# Editing a helical minibinder against 5-hydroxyisourate hydrolase

The target was 5-hydroxyisourate hydrolase from Ochrophyta, an enzyme of uric acid breakdown. Its site consisted mainly of exposed strands, bordered by helices and acidic loop residues.

Target sequence: MDGHQQRLHLLARSQSQSCSRAATRPTMSRSPITSHVLDTARGRPAEGVPMVLHALNGASWTVLGSTLTDSDGRAPGLLPANAVIRPGVYKITFDTAAYFGAIGVQAFYPEVTIVFEIDDASQHYHVPLLLNPYGYSTYRGS

Starting minibinder, 63 residues: QSEKEQQEELLRSMRLRSVKEYRRLARMLRAGEGDAERIRRRMRATRRLIRMVEKELRRVQAQ

This is the structural model for those sequences.
Amino acid sequence: MDGHQQRLHLLARSQSQSCSRAATRPTMSRSPITSHVLDTARGRPAEGVPMVLHALNGASWTVLGSTLTDSDGRAPGLLPANAVIRPGVYKITFDTAAYFGAIGVQAFYPEVTIVFEIDDASQHYHVPLLLNPYGYSTYRGS
Amino acid sequence: QSEKEQQEELLRSMRLRSVKEYRRLARMLRAGEGDAERIRRRMRATRRLIRMVEKELRRVQAQ
């Protein structure tokens, strides 16, 4: 577990959100924004994709987190489970060229950026990337 | 602590974590532990992530 220097600030936010439903509440390991990268050309998860998540603050983007996809193509630690998000515009940038370069495959896009908007910050948002060398798709999970 | 300083601290923490992972992989490679080609691929990916984070740090520092 990677702790932030602002642990007191995060604890205060976590406490203010603890008033949600208690009996059926998911475990604290569930992050509010998650992703999954699948290599559709090879039919397997895309391991080793560098990723950065930003939130739009006014006219500028601020970084919320970064990670590499794991052997299942998932992005653990992109945001911690206790992270507080707000309604607004977000983006995830995937360094897909790093992935394809590492496996010796020529690909068309140097990166993929998916911009999305969150209206209800109490929900979980899953933003997957289906990736091949000359195309990609995404869809909104809920 | 200002918003800029908080962003710099977060980005430096992200960079340090990735540098530590790179060093761990290098030790595994030197020790002959695991699949060498897979380790080299992960080292390259980790270096790319470090560069992404360094780019973001420069953007914040220029504010």

All structures and outcomes were computed, so they describe how good an interface was predicted to be, with no experiment behind them.

In the starting model, binder helix 1 laid Q7, L11 and M14 along target T62, V63 and G65. On helix 2, binder A45, L49 and M52 covered a largely nonpolar patch around target P50 and L68. At its edges, binder R38 and R42 paired with target E47, binder R48 paired with target D95, and binder E56 hydrogen-bonded to target H54. Each candidate was made from, and compared with, the best design so far, called the parent. Edits always refer to binder residues.

## Candidate 1: R17L and L49A

R17L with L49A had a strongly negative predicted effect. In the parent, binder L49 rested on target P50, T67 and L68, while binder R17 only grazed target S66. The candidate could not be placed reliably. Shortening leucine to alanine plausibly removed central packing, although the edits were not separated.

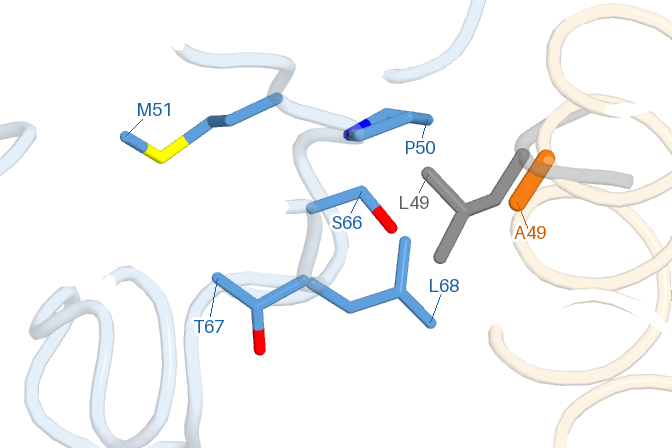
L49A overlaid on the parent's pose, with the old side chain in gray, the new one in orange, and target residues including P50, T67 and L68 in blue. The close-ups each come from a single predicted structure, whose polar contacts are dashed; the description keeps to bonds found in a majority of the models.

## Candidate 2: R38Y and R41Q

Predicted affinity fell sharply with R38Y and R41Q. Binder R38 had formed a salt bridge with target E47, and binder R41 had leaned on target A102. No dependable binding geometry emerged. Both replacements are neutral, so the loss of positive charge near target E47 may have contributed.

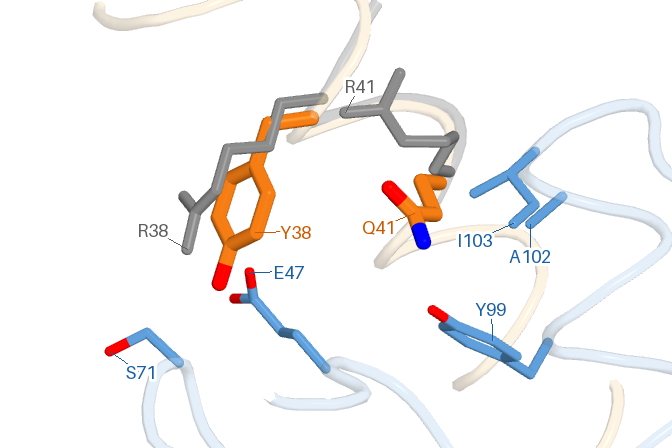
R38Y and R41Q overlaid on the parent's pose, near target E47, Y99 and A102.

## Candidate 3: R17E and A45L

The candidate carrying R17E and A45L outperformed the parent in silico by a wide margin. Binder A45 had reached only target G48 and L68, whereas leucine kept those contacts and added target P50, A98 and A102. Nearby, binder R44 gained a hydrogen bond to the backbone of target A102, and binder R48 gained packing against target D95. Binder position 17 went from brushing target S66 to making no consistent contact.

Leucine appeared to fit the nonpolar space between the target's strands and the adjoining helix, although the charge reversal could also have helped. Both edits were carried forward in the new parent.

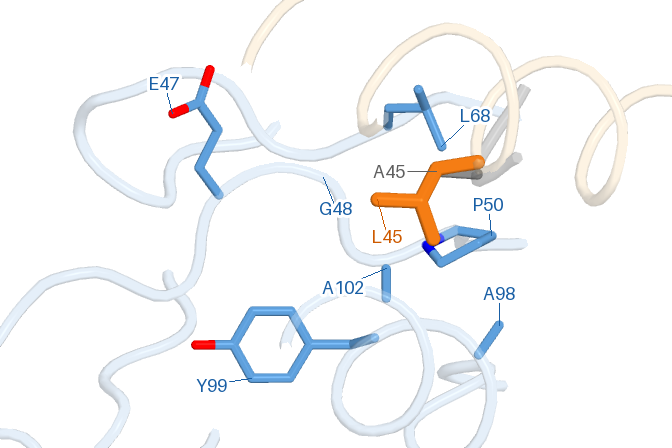
A45L among target G48, P50, L68, A98 and A102.

## Candidate 4: L45Y and E56W

L45Y and E56W lowered predicted affinity steeply. Binder L45 had sat between target P50, L68 and A102, and binder E56 had hydrogen-bonded to target H54. The candidate's placement was uncertain. Tyrosine may have been too bulky for the leucine's space, and tryptophan lacks the carboxylate that suited the histidine.

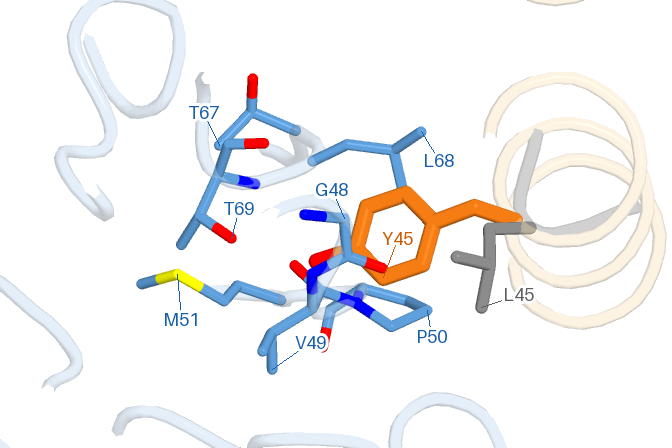
L45Y superimposed on the parent's pose, beside target G48, P50 and L68.

## Candidate 5: L10Y and L45N

With L10Y and L45N, the design heavily underperformed in silico. Binder L10 had lain against target L64, and binder L45 had occupied the nonpolar patch. No trustworthy complex was obtained. Asparagine is close to leucine in size, but burying its amide would be costly without hydrogen-bond partners. The tyrosine's share was unknown.

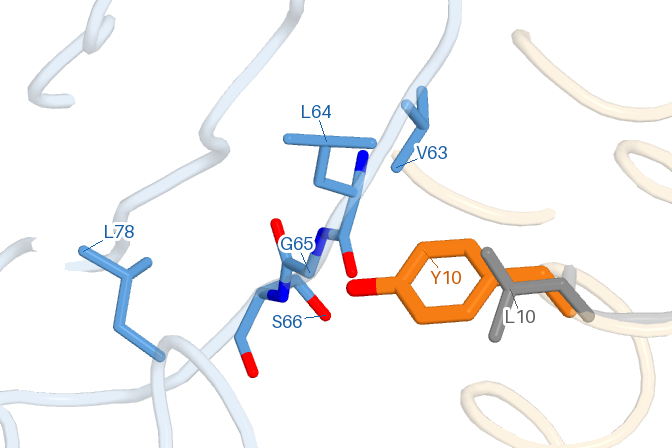
L10Y overlaid on the parent's pose, next to target V63, L64 and G65.

## Candidate 6: R48Q and L49F

The predicted effect of R48Q with L49F was large and negative. Binder R48 had contacted target D95 and A98, and binder L49 had fitted against target P50, T67 and L68. The new contacts could not be established. A rigid phenyl ring may have fitted poorly there, but its effect was inseparable from that of the glutamine.

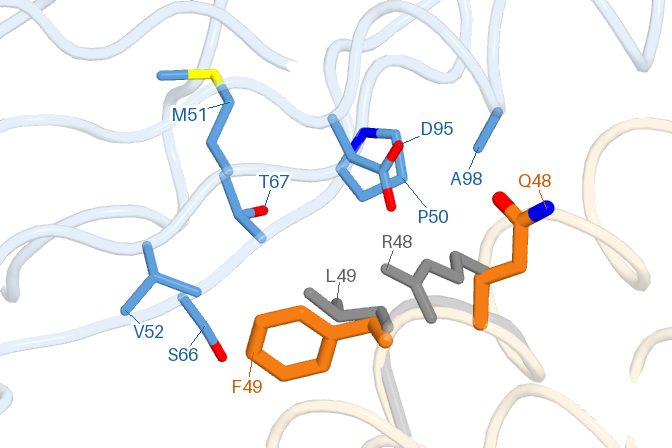
L49F and R48Q laid onto the parent's pose, with target P50, T67, D95 and A98.

## Candidate 7: R41D and E56D

R41D and E56D produced a large fall in predicted affinity. Binder R41 had touched target A102, and binder E56 had reached target H54 and V63. The candidate had no well-defined position. Binder D41 might have been repelled by target E47, while D56, a methylene shorter than glutamate, might have fallen short of the target histidine.

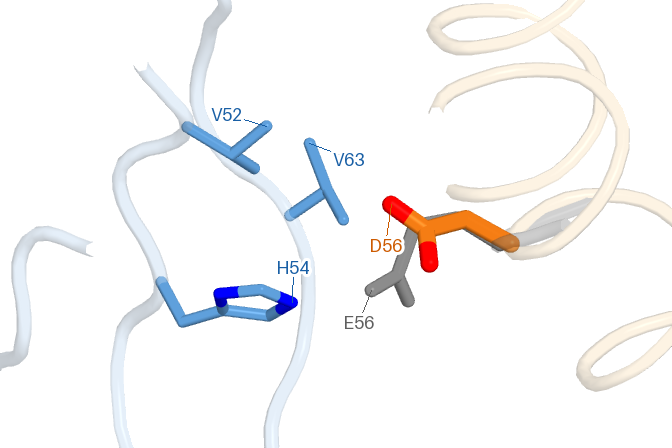
E56D overlaid on the parent's pose, near target V52, H54 and V63.

## Candidate 8: R42P and T46V

The R42P and T46V candidate underperformed severely in silico. Binder R42 had engaged both target E47 and the backbone of target T69, whereas binder T46 scarcely met target L68. The binding arrangement was unresolved. Proline can make neither of the arginine's polar interactions and tends to disrupt helices, making it a likely but unproven cause.

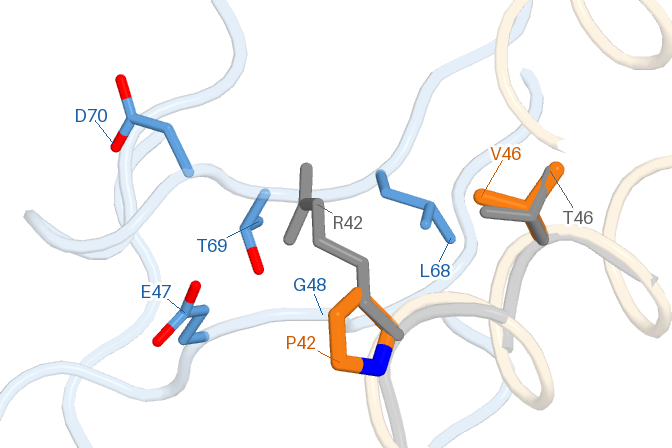
R42P and T46V superimposed on the parent's pose, by target E47, L68 and T69.

## Candidate 9: M14H and L49A

Predicted affinity dropped far below the parent's with M14H and L49A. Binder M14 had stretched along target V63, G65 and S66, where a more polar, less flexible histidine might sit poorly. As in candidate 1, a design containing L49A could not be positioned reliably, which suggested that the leucine's packing around target P50 mattered.

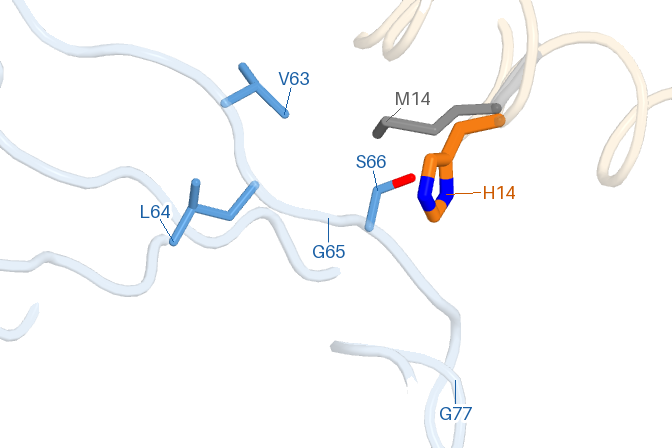
M14H laid onto the parent's pose, along target V63, G65 and S66.

## Candidate 10: R41K and L45I

R41K with L45I had a strongly negative predicted effect. Both original residues had contacted target A102, and the candidate's own contacts were uncertain. The edits preserved charge and hydrophobicity, which pointed to shape. Isoleucine branches closer to the backbone than leucine, and lysine lacks arginine's broad guanidinium group.

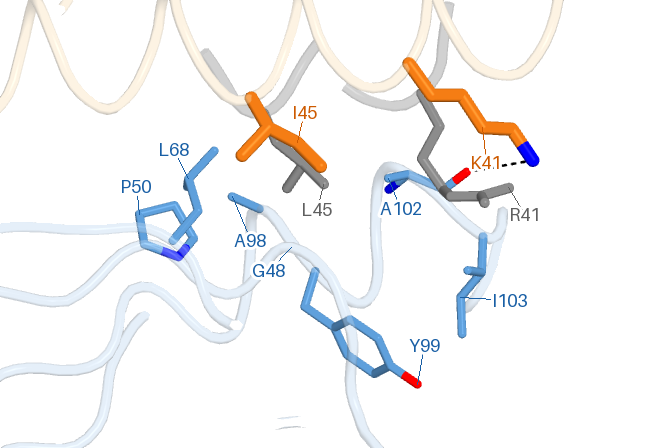
L45I and R41K with target P50, L68, A102 and I103.

## Candidate 11: L45D and E56Q

After L45D and E56Q, predicted affinity fell sharply. Binder L45 had covered target P50 and L68, and binder E56 had bonded to target H54. The candidate gave no credible arrangement. Glutamine can still form hydrogen bonds, so a charge on the nonpolar patch seemed the likelier liability.

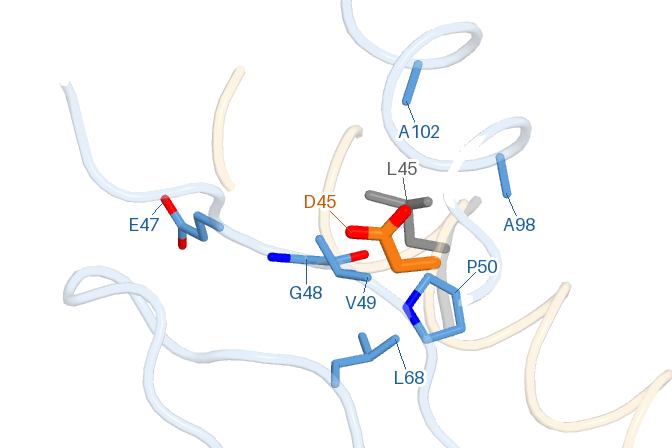
L45D overlaid on the parent's pose, among target E47, P50, L68 and A102.

## Candidate 12: R41F and M52N

Combining R41F and M52N made the design underperform greatly in silico. Binder R41 had rested on target A102, and binder M52 had spanned target P50 and D95. The modelled complex was unreliable. Asparagine probably lacked methionine's nonpolar reach, though exchanging arginine for an uncharged ring could also have mattered.

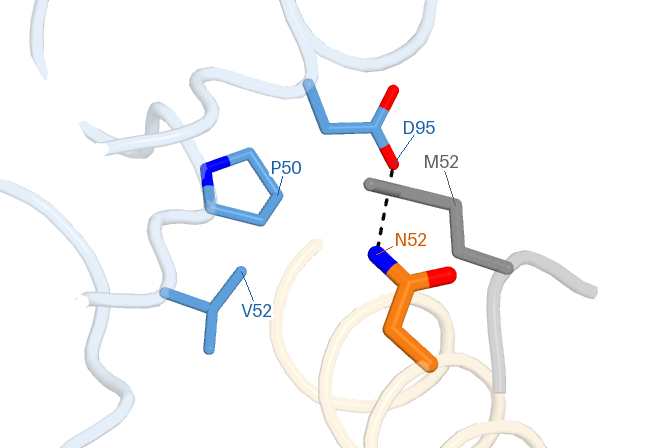
M52N beside target P50, V52 and D95.

## Candidate 13: L11A and L45V

For L11A with L45V, the predicted effect was strongly negative. Binder L11 had covered target V63, and binder L45 had extended to target A98 and A102. No placement was convincing. Both edits shortened nonpolar side chains, which may have loosened the packing of both binder helices.

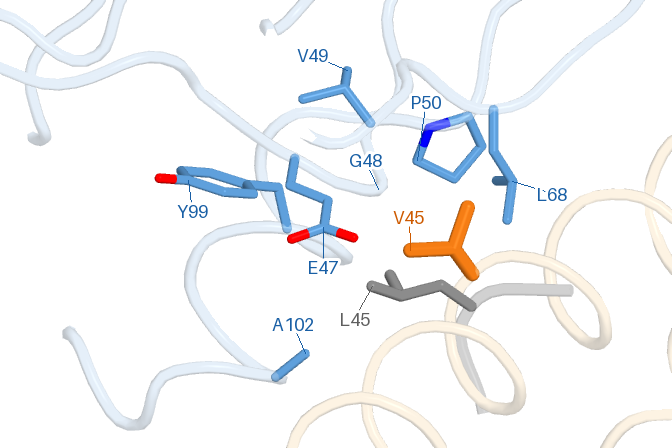
L45V superimposed on the parent's pose, near target P50, L68 and A102.

## Candidate 14: E3D and L10F

E3D and L10F brought a steep fall in predicted affinity. In the parent, binder E3 hydrogen-bonded to target N57, and binder L10 met target L64. The candidate's position was undetermined. A shorter acid or a bulkier ring could have disturbed helix 1, but these contacts did not readily explain so large a loss.

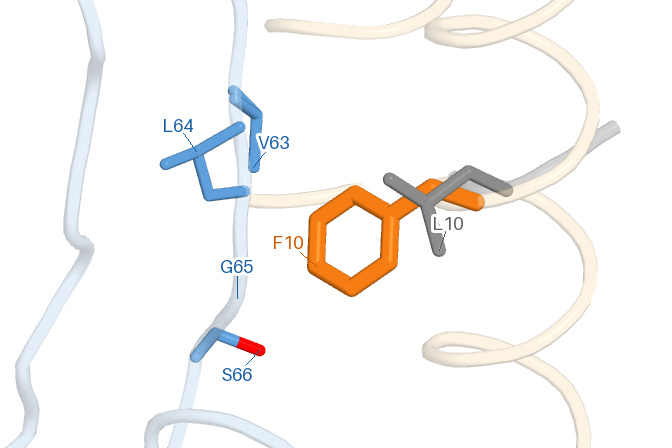
L10F laid onto the parent's pose, alongside target V63, L64 and G65.

## Candidate 15: L45R and L49I

The design with L45R and L49I underperformed in silico by a wide margin. Both binder leucines had pressed against target P50 and L68, and no dependable complex was found without them. Arginine presumably brought too much length and charge to this patch, and isoleucine's branching may have altered the adjacent fit.

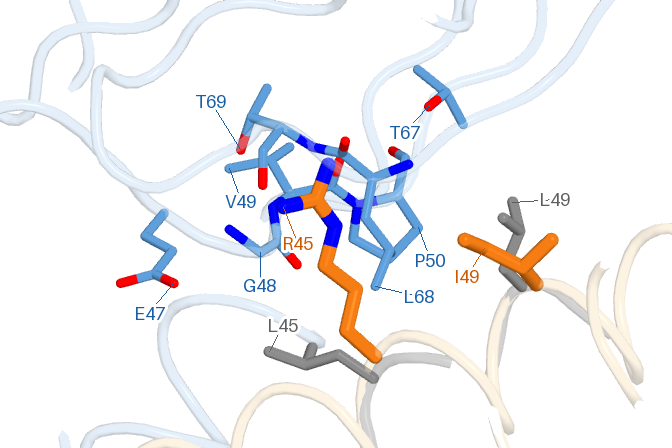
L45R and L49I overlaid on the parent's pose, with target G48, P50, T67 and L68.

## Candidate 16: K20R and R48H

Predicted affinity rose with K20R and R48H. Binder H48 kept the contact with target A98 but lost the arginine's salt bridge and packing with target D95. Binder K20 had made no consistent contact, and R20 only skimmed target G3. These changes did not explain the gain, but they indicated that the salt bridge was dispensable in this setting. Both edits were carried forward in the new parent.

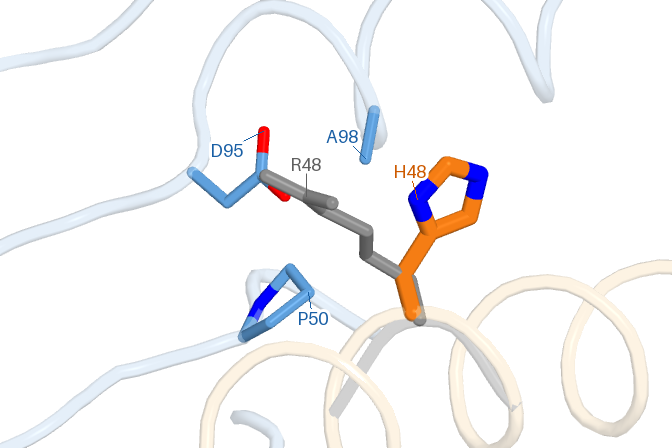
R48H near target P50, D95 and A98, with the old binder laid onto the new pose.

## Candidate 17: R41W and R44K

R41W with R44K had a large negative predicted effect. Binder W41 retained contact with target A102 and added target E47. However, binder K44 lost the arginine's hydrogen bond to the backbone of target A102 and only brushed that residue and target G101. Elsewhere, binder M52 gained target M51, but binder M14 lost target S66 and binder R42 lost its bond to the backbone of target T69. The added packing apparently did not make up for these losses.

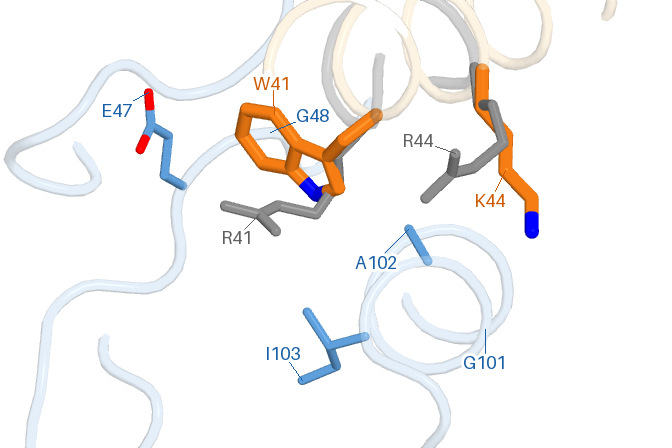
R41W and R44K beside target E47, G101 and A102.

## Candidate 18: L10Y and V53H

With L10Y and V53H, predicted affinity fell greatly. Binder position 10 kept target L64 but exchanged target R7 for V63. Binder H53 hydrogen-bonded to target S66, which valine had hardly reached, and binder M52 gained target M51. Meanwhile, binder Q7 lost its hydrogen bond to the backbone of target V63, binder M14 lost its packing on that residue, and binder L49 lost target P50. The larger side chains may have shifted the binder away from its established contacts.

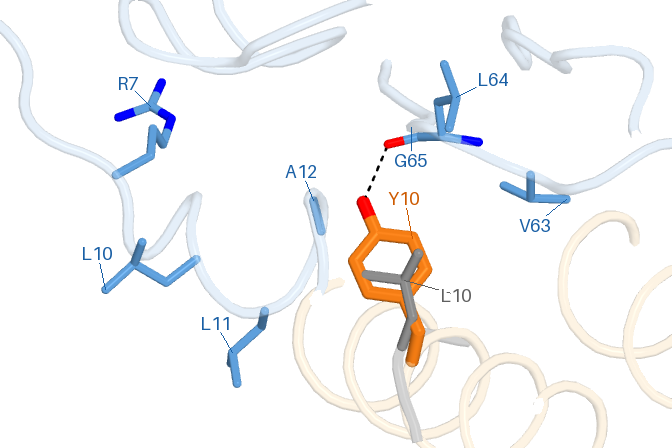
L10Y with target R7, V63 and L64.

## The final design

Candidate 16 was the best design overall. It carried R17E, K20R, A45L and R48H, and it far outperformed the starting design in silico. Its interface was predicted with confidence and included a salt bridge from binder E17 to target R7, which had not been evident when that edit first appeared.

Final sequence: QSEKEQQEELLRSMRLESVREYRRLARMLRAGEGDAERIRRRMRLTRHLIRMVEKELRRVQAQ

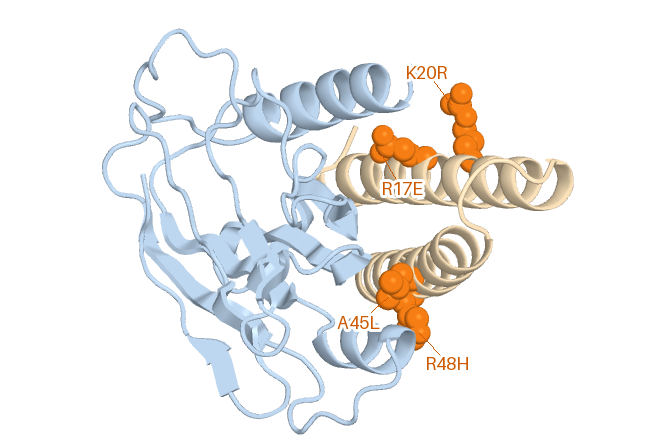
The whole final complex, with the target in pale blue, the binder in pale orange, and side chains that differ from the start as orange spheres.

## What this target wants from a binder

Because edits always came in pairs, preferences at single positions remain inferences. The predictions favored a closely fitted aliphatic center, with leucines at binder positions 45 and 49 over target P50 and L68, and methionine at binder position 52 beside them. On helix 1, they favored keeping binder L10, L11 and M14 along target V63 to S66, with binder Q7 bonded to that strand's backbone.

Around this center, the favored design used binder R38 and R42 against target E47, binder R41 against target A102, and binder E56 against target H54. Binder R42 and R44 also reached the target backbone at T69 and A102, respectively. Histidine served at binder position 48 without a salt bridge to target D95.

The predictions disfavored designs with beta-branched, aromatic, polar or charged residues at binder position 45, with alanine, isoleucine or phenylalanine at 49, with aromatics at 10 or 41, or with proline at 42. Overall, they favored filling the nonpolar patch with a side chain of matching shape while preserving the surrounding hydrogen bonds to the target's backbone.